Client: The target is a PemK/MazF family toxin of a type II toxin-antitoxin system, from the Bacteroidota/Chlorobiota group: MKKGDIVIVPFPFTDLSSQKRRPACVLLNTKIDVVLAFISTKLYYEPAFSIRLNPSDENGLKRESIIRIDKIVTLDSELVIGKLGEISSNEILELNNKMISCYRLKNYNP

My starting design is a 75-residue minibinder: GKVIEIKIDEEELREFRESLEAAQRNYIEVRKALKNGDEKEARRYYLKFSYAAVLASLLLDDLIADVEEQKRRAS

This is the structural model for those sequences.
Amino acid sequence: MKKGDIVIVPFPFTDLSSQKRRPACVLLNTKIDVVLAFISTKLYYEPAFSIRLNPSDENGLKRESIIRIDKIVTLDSELVIGKLGEISSNEILELNNKMISCYRLKNYNP
Amino acid sequence: GKVIEIKIDEEELREFRESLEAAQRNYIEVRKALKNGDEKEARRYYLKFSYAAVLASLLLDDLIADVEEQKRRAS
């Protein structure tokens, strides 16, 4: 798993036969754990914290969605159910730009 | 303005409730593990608690977004 992968994650660790699943975007892989940003289909949430994704064969999404860069979580890598696809190079650039802006990131040695 | 009827998606509300309940269950397991001195187990359950809690936060935002959209359409 790598940054920009769209993965399927469990819905709240239930072992019921009708388990629900959600897409999430990989931000970082530490081998044991994965750091994810949740994805939502509620497109009108705060644009400054959201990356719009259109459904594509590359990303594997079925509905127009947003990556919520304010909803970040660490999950045991073994609990990732599978991979749907990955975001495009342009979407990676947008993700990076939004994270720089929202988190007020600066180069230490400008 | 007009009095509006706000509709809540029952499945989304159930998902939110279940996420909160999952967070509660995992928090209880963290407490048990700490009392037993099992730090590895406590960290395992804390990650599960944290995941469920953040998911609940997202699902609450989704519910609020639906309510706000209904208000905008009614105004």

What is the site like?

Consultant: The binder lays two helices against the target's Val9 to Leu16 stretch and a hydrophobic patch of Phe38, Val73 and Leu75. Around these stand the target's basic Lys20, Arg22, Lys42, Arg68 and Lys71. All structures and binding outcomes here are computed estimates, and none has been measured. Each mutant builds on the best design so far, and its mutations are kept only if predicted binding improves.

Client: I begin with R14K, D66N and E69S. Binder Arg14 sits near the like-charged target Lys20, Asp66 salt-bridges target Lys42, and Glu69 grazes target Tyr44. Does predicted affinity rise or fall?

Consultant: It falls. None of the new side chains holds a steady contact. Letting go of Lys42 may be the cost, though three simultaneous changes leave that uncertain.

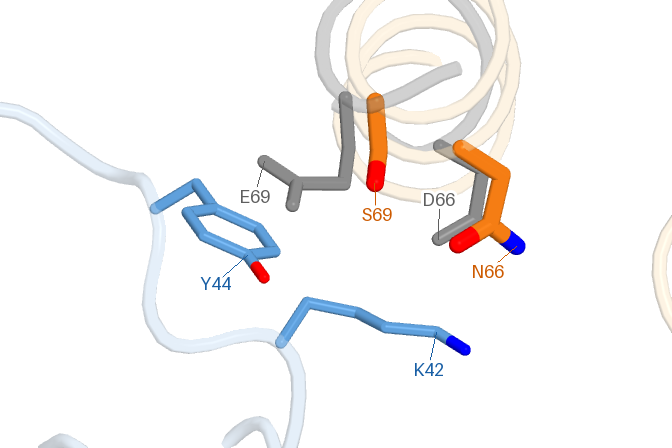
D66N and E69S near target Lys42 and Tyr44, with old side chains gray, new ones orange and target residues blue. The close-ups each come from a single predicted structure, whose polar contacts are dashed; the discussion ignores those that don't recur across predictions.

Client: Binder Glu11 salt-bridges target Lys20, and Leu59 rests on target Phe11. Is the target predicted to be bound less tightly after E11D and L59Y?

Consultant: Yes, far less tightly. Tyr59 keeps Phe11 and hydrogen-bonds to target Arg22, but Asp11 loses Lys20. The shorter acid probably cannot reach, and the tyrosine may be too bulky.

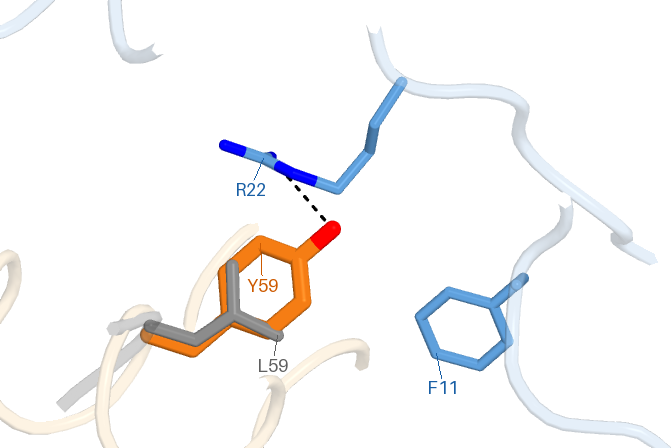
L59Y with target Phe11 and Arg22.

Client: Take K48E, S57W and E69Y. Binder Lys48 lies against target Phe13, Ser57 hydrogen-bonds to target Lys71, and Glu69 skims target Tyr44. Is the modelled binding tighter or looser?

Consultant: Much looser. Glu48 only brushes target Pro12, Trp57 leans on Lys71 without the hydrogen bond, and Tyr69 meets Tyr44. Binder Tyr51 also shifts off target Phe38 and Val73, suggesting that the second helix sits differently.

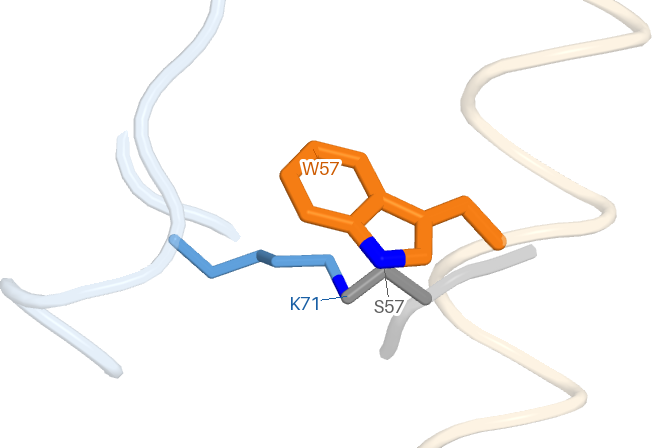
S57W with target Lys71.

Client: Binder Glu15 touches target Phe11 and salt-bridges Lys20, while binder Asp62 hydrogen-bonds to target Ser40 and touches Lys42. Do E15D and D62E gain or lose predicted affinity?

Consultant: They gain, and this becomes the best design so far. Both keep their contacts, while Asp15 adds target Phe13 and Glu62 adds a salt bridge to target Arg22. Each acid's length seems to suit its gap better, though either could be responsible.

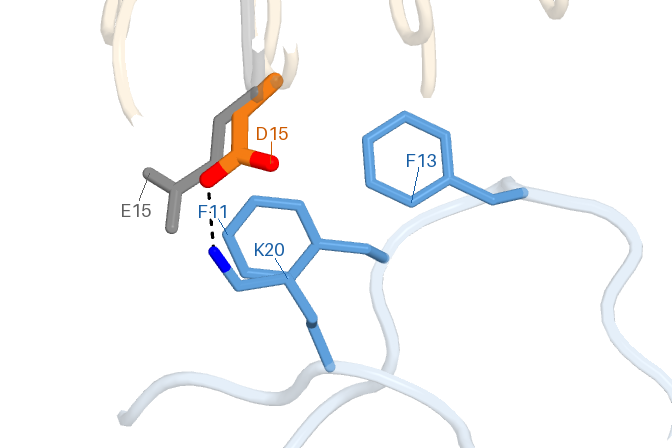
E15D with target Phe11, Phe13 and Lys20.

Client: Would E11V and D61N weaken the computed binding? Binder Glu11 pairs with target Lys20, and Asp61 with target Arg68 and Lys71, close to the target's acidic Asp70.

Consultant: Yes. Val11 hardly reaches Lys20, and Asn61 retains just a hydrogen bond to Arg68. Losing those salt bridges probably outweighs any relief from repulsion by Asp70.

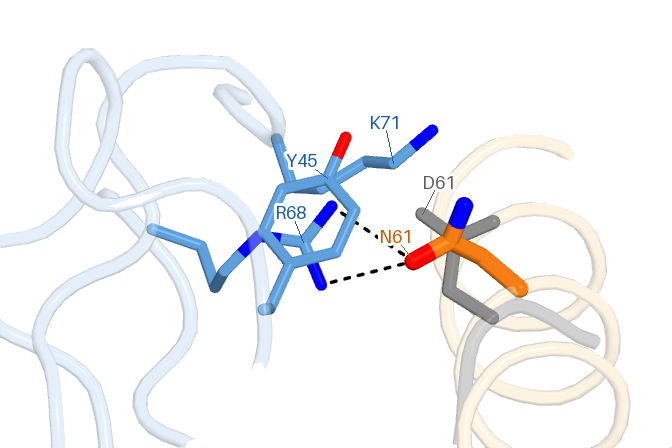
D61N with target Tyr45, Arg68 and Lys71.

Client: Next are R31E, Y51F and L55F. Binder Arg31 has no steady contact. Tyr51 nestles among target Val9, Pro12, Phe38, Val73 and Leu75 and hydrogen-bonds to the Pro10 backbone, while Leu55 covers target Phe11, Pro12 and Phe38. Tighter or looser in the model?

Consultant: Neither, it is about level, so they are not kept. Glu31 stays clear, Phe51 preserves the packing without the hydrogen bond, and Phe55 adds target Arg22. The ring at 51 may matter more than its hydroxyl.

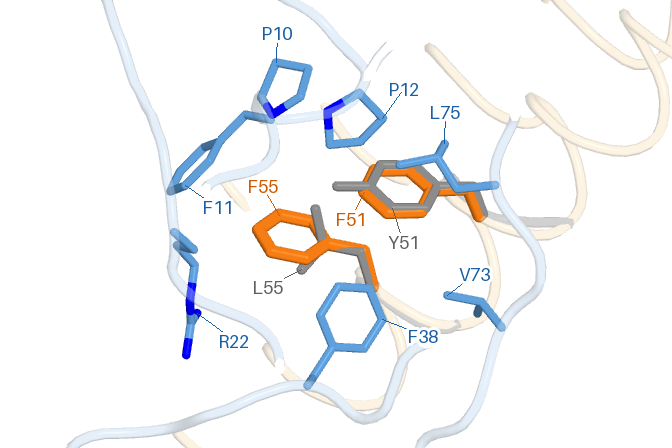
Y51F and L55F with target Pro10, Phe11, Pro12, Arg22, Phe38, Val73 and Leu75.

Client: What happens to predicted affinity with E18R, R44K and L55M? Binder Glu18 touches target Phe13, Arg44 has no steady partner, and Leu55 sits on target Phe11, Pro12 and Phe38.

Consultant: It rises, and all three carry forward. Arg18 stays on Phe13, Lys44 remains free, and Met55 extends to target Arg22. Flexible methionine may fit the hollow better, but Phe55 also reaches Arg22 without an overall gain, so that contact alone is no explanation.

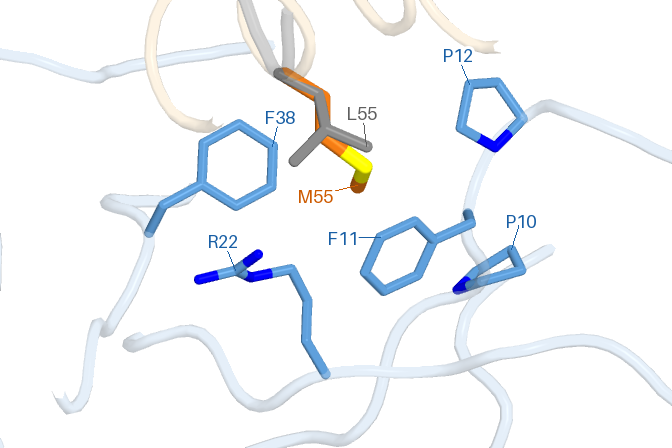
L55M with target Pro10, Phe11, Pro12, Arg22 and Phe38.

Client: Binder Glu11 pairs with target Lys20, and Glu62 engages target Arg22, Ser40 and Lys42. Should I expect a weaker hold after E11A and E62I?

Consultant: Yes, the prediction is far weaker. Ala11 makes no steady contact, and Ile62 only rests on Lys42. Two salt bridges and a hydrogen bond disappear, and nonpolar side chains likely offer these polar partners little in return.

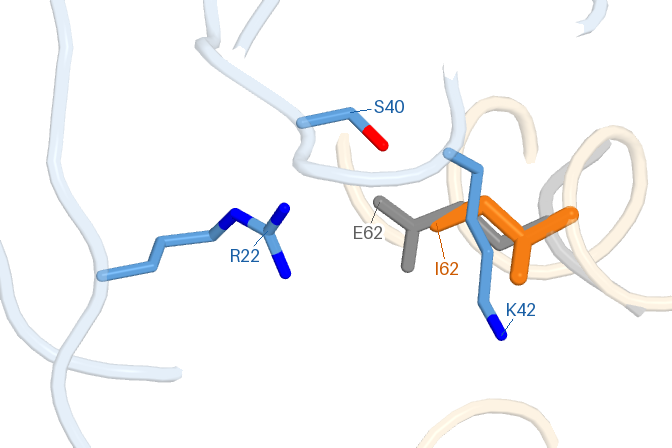
E62I with target Arg22, Ser40 and Lys42.

Client: Consider D15S, A22L and E62N. Binder Asp15 contacts target Phe11, Phe13 and Lys20, Ala22 touches target Pro12, and Glu62 links target Arg22, Ser40 and Lys42. Is this a tighter or looser binder by prediction?

Consultant: Looser by a wide margin. Ser15 keeps only Phe11 and Asn62 only Lys42, so polarity seems a poor substitute for charge. Leu22 still touches Pro12 but may crowd it, as binder Ser19, Tyr51 and Ala52 all lose that proline.

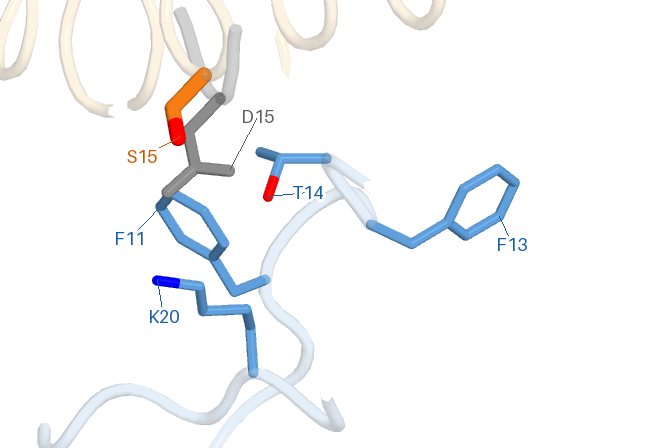
D15S with target Phe11, Phe13, Thr14 and Lys20.

Client: Binder Arg18 lies on target Phe13, Tyr51 fills the hydrophobic patch, and Asp66 pairs with target Lys42. Do R18K, Y51I and D66T raise or lower computed affinity?

Consultant: They lower it sharply. Lys18 keeps Phe13 and Thr66 hydrogen-bonds to Lys42, but Ile51 touches only target Leu75. The likeliest cause is that isoleucine cannot span the patch as an aromatic ring does.

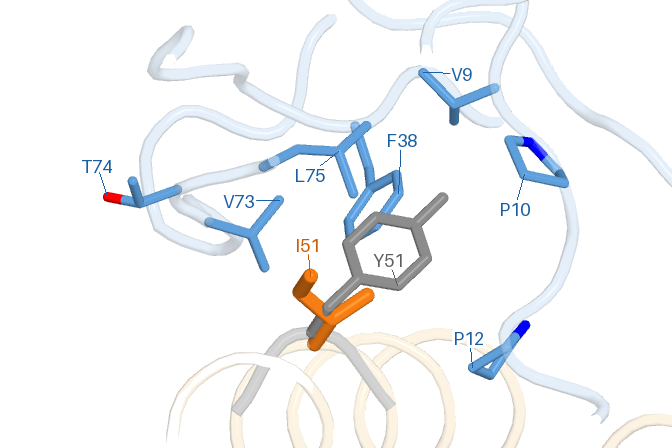
Y51I with target Val9, Pro10, Pro12, Phe38, Val73, Thr74 and Leu75.

Client: Does modelled binding slacken with E12L, E39S and E62D? Binder Glu12 salt-bridges target Lys42, Glu39 has no steady contact, and Glu62 joins target Arg22, Ser40 and Lys42.

Consultant: Yes, greatly. Leu12 scarcely meets Lys42, and Ser39 stays free. Asp62 keeps Ser40 and Lys42 but pairs with target Arg68 instead of Arg22. Glutamate's reach may matter at 62, although the change at 12 could contribute.

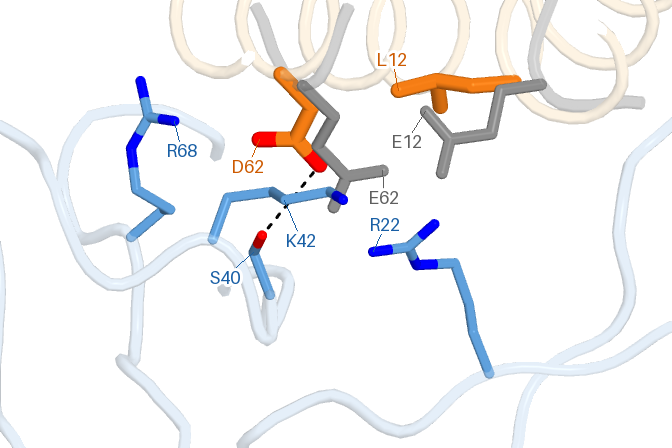
E62D and E12L with target Arg22, Ser40, Lys42 and Arg68.

Client: Now E29K, E39L and K48R. None of these binder residues has a steady target contact in the best design so far. Tighter or looser, as predicted?

Consultant: Tighter, so all three are kept. Arg48 settles against target Leu16, Lys29 grazes target Asp15, and Leu39 stays clear. Binder Arg43 also gains a salt bridge to target Asp33. Arginine's long side chain and a more positive charge near those acids may both help.

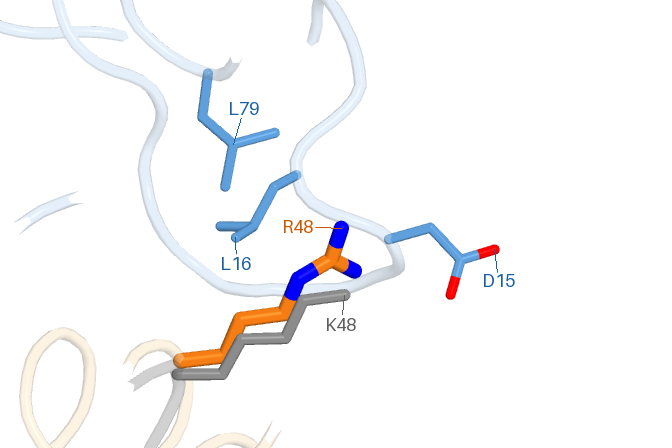
K48R with target Asp15, Leu16 and Leu79.

Client: Binder Glu12 pairs with target Lys42, Ala22 meets target Pro12, and Leu47 rests on target Thr74. Is affinity expected to rise or fall with E12L, A22Q and L47A?

Consultant: It is expected to fall steeply. Leu12 only brushes Lys42, Gln22 stays on Pro12, Ala47 loses Thr74, and binder Arg43 releases target Asp33. Lost packing at 47 or crowding at 22 is plausible, but the three effects cannot be separated.

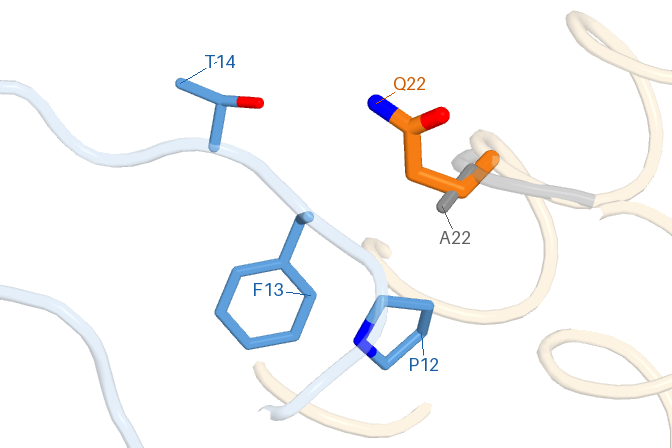
A22Q with target Pro12, Phe13 and Thr14.

Client: Will predicted binding be less tight after D15E and K71I? Binder Asp15 lies against target Phe11, Phe13 and Lys20, and the binder's own Lys71 has no steady contact.

Consultant: Yes, less tight. Ile71 remains free, and Glu15 keeps both rings and the Lys20 salt bridge but no longer nestles against that lysine. Binder Arg43 and Asp61 each lose a salt bridge, so the longer acid may nudge the binder's position.

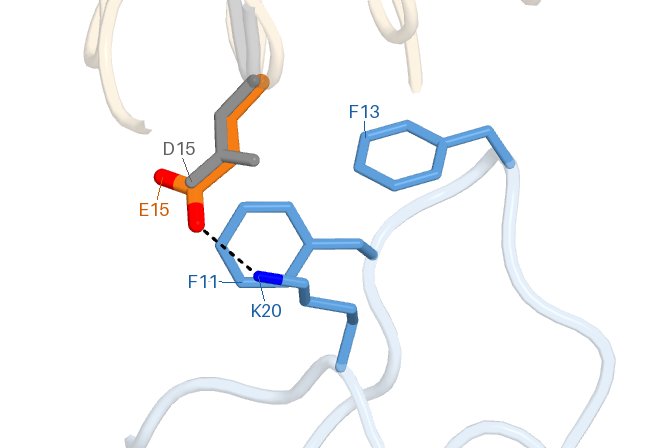
D15E with target Phe11, Phe13 and Lys20.

Client: Suppose D15E comes with M55L. Binder Asp15 has those same partners, and Met55 touches target Phe11, Pro12, Arg22 and Phe38. Tighter or looser in the calculation?

Consultant: Looser. Glu15 loses Phe13, and Leu55 loses Arg22. Both mutants containing D15E fall behind, which points toward aspartate at 15, though neither isolates it.

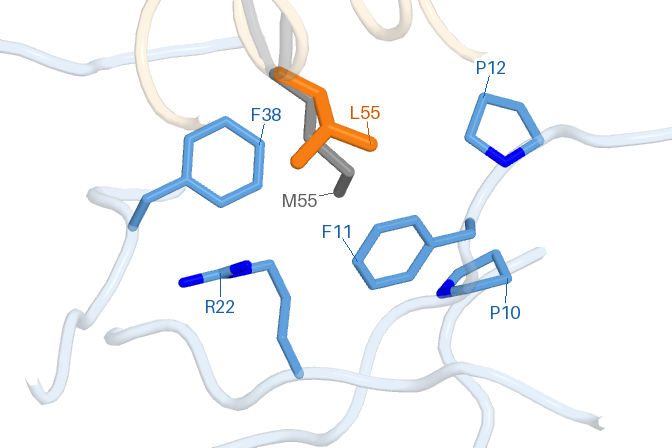
M55L with target Pro10, Phe11, Pro12, Arg22 and Phe38.

Client: Binder Glu12 salt-bridges target Lys42, Ala65 skims target Lys42 and Tyr44, and Arg72 lies on that tyrosine. Do E12Y, A65I and R72F gain or lose predicted affinity?

Consultant: Neither, it is roughly unchanged, so they are dropped. Tyr12 leans on Lys42, Ile65 covers target Lys42, Tyr44 and Tyr45, and Phe72 loses contact. New packing may offset the losses, and the salt bridge from 12 appears replaceable.

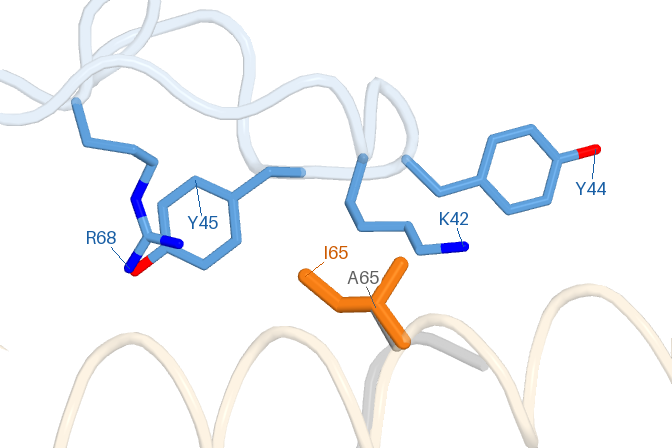
A65I with target Lys42, Tyr44, Tyr45 and Arg68.

Client: Binder Arg48 rests on target Leu16, and Asp66 pairs with target Lys42. Do R48Q and D66N loosen the modelled binding?

Consultant: No, it is about equally tight, and the best design so far stands. Gln48 just grazes target Leu79, while Asn66 hydrogen-bonds to Lys42. Unlike in the earlier D66N mutant, the link survives, so a neutral partner may suffice. Arg48 does not look essential either.

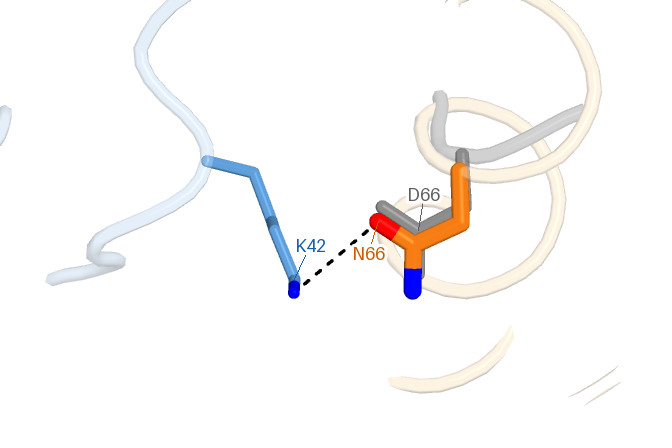
D66N with target Lys42.

Client: Which design comes out best overall?

Consultant: The one carrying E15D, E18R, E29K, E39L, R44K, K48R, L55M and D62E. It is predicted to bind far better than the start, with a confidently modelled interface: GKVIEIKIDEEELRDFRRSLEAAQRNYIKVRKALKNGDLKEARKYYLRFSYAAVMASLLLDELIADVEEQKRRAS

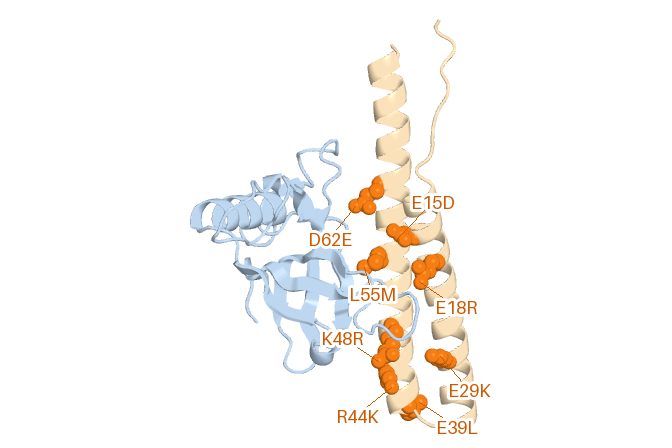
The final complex, with the target pale blue, the binder pale orange and side chains that differ from the start as orange spheres.

Client: So what does this target want from a binder?

Consultant: The predictions favor a hydrophobic center on the second helix, ringed by acids. The center needs an aromatic ring at binder position 51, spanning the target's Val9, Pro12, Phe38, Val73 and Leu75. The best design supports it with Met55, Leu47, Val54, Leu58 and Leu59, and keeps small residues at 22 and 57.

Among the acids, the predictions favor binder Glu11 and Asp15 for target Lys20, Asp61 for target Arg68 and Lys71, and Glu62 for target Arg22 and Ser40. Length appears to count as well as charge. Binder positions 12, 48, 65 and 66 look more forgiving.

They argue against removing or resizing those four acids, putting isoleucine at 51, trimming 47, or adding bulk at 22, 57 or 59. Since every mutant combines several mutations, each single-position preference remains an inference.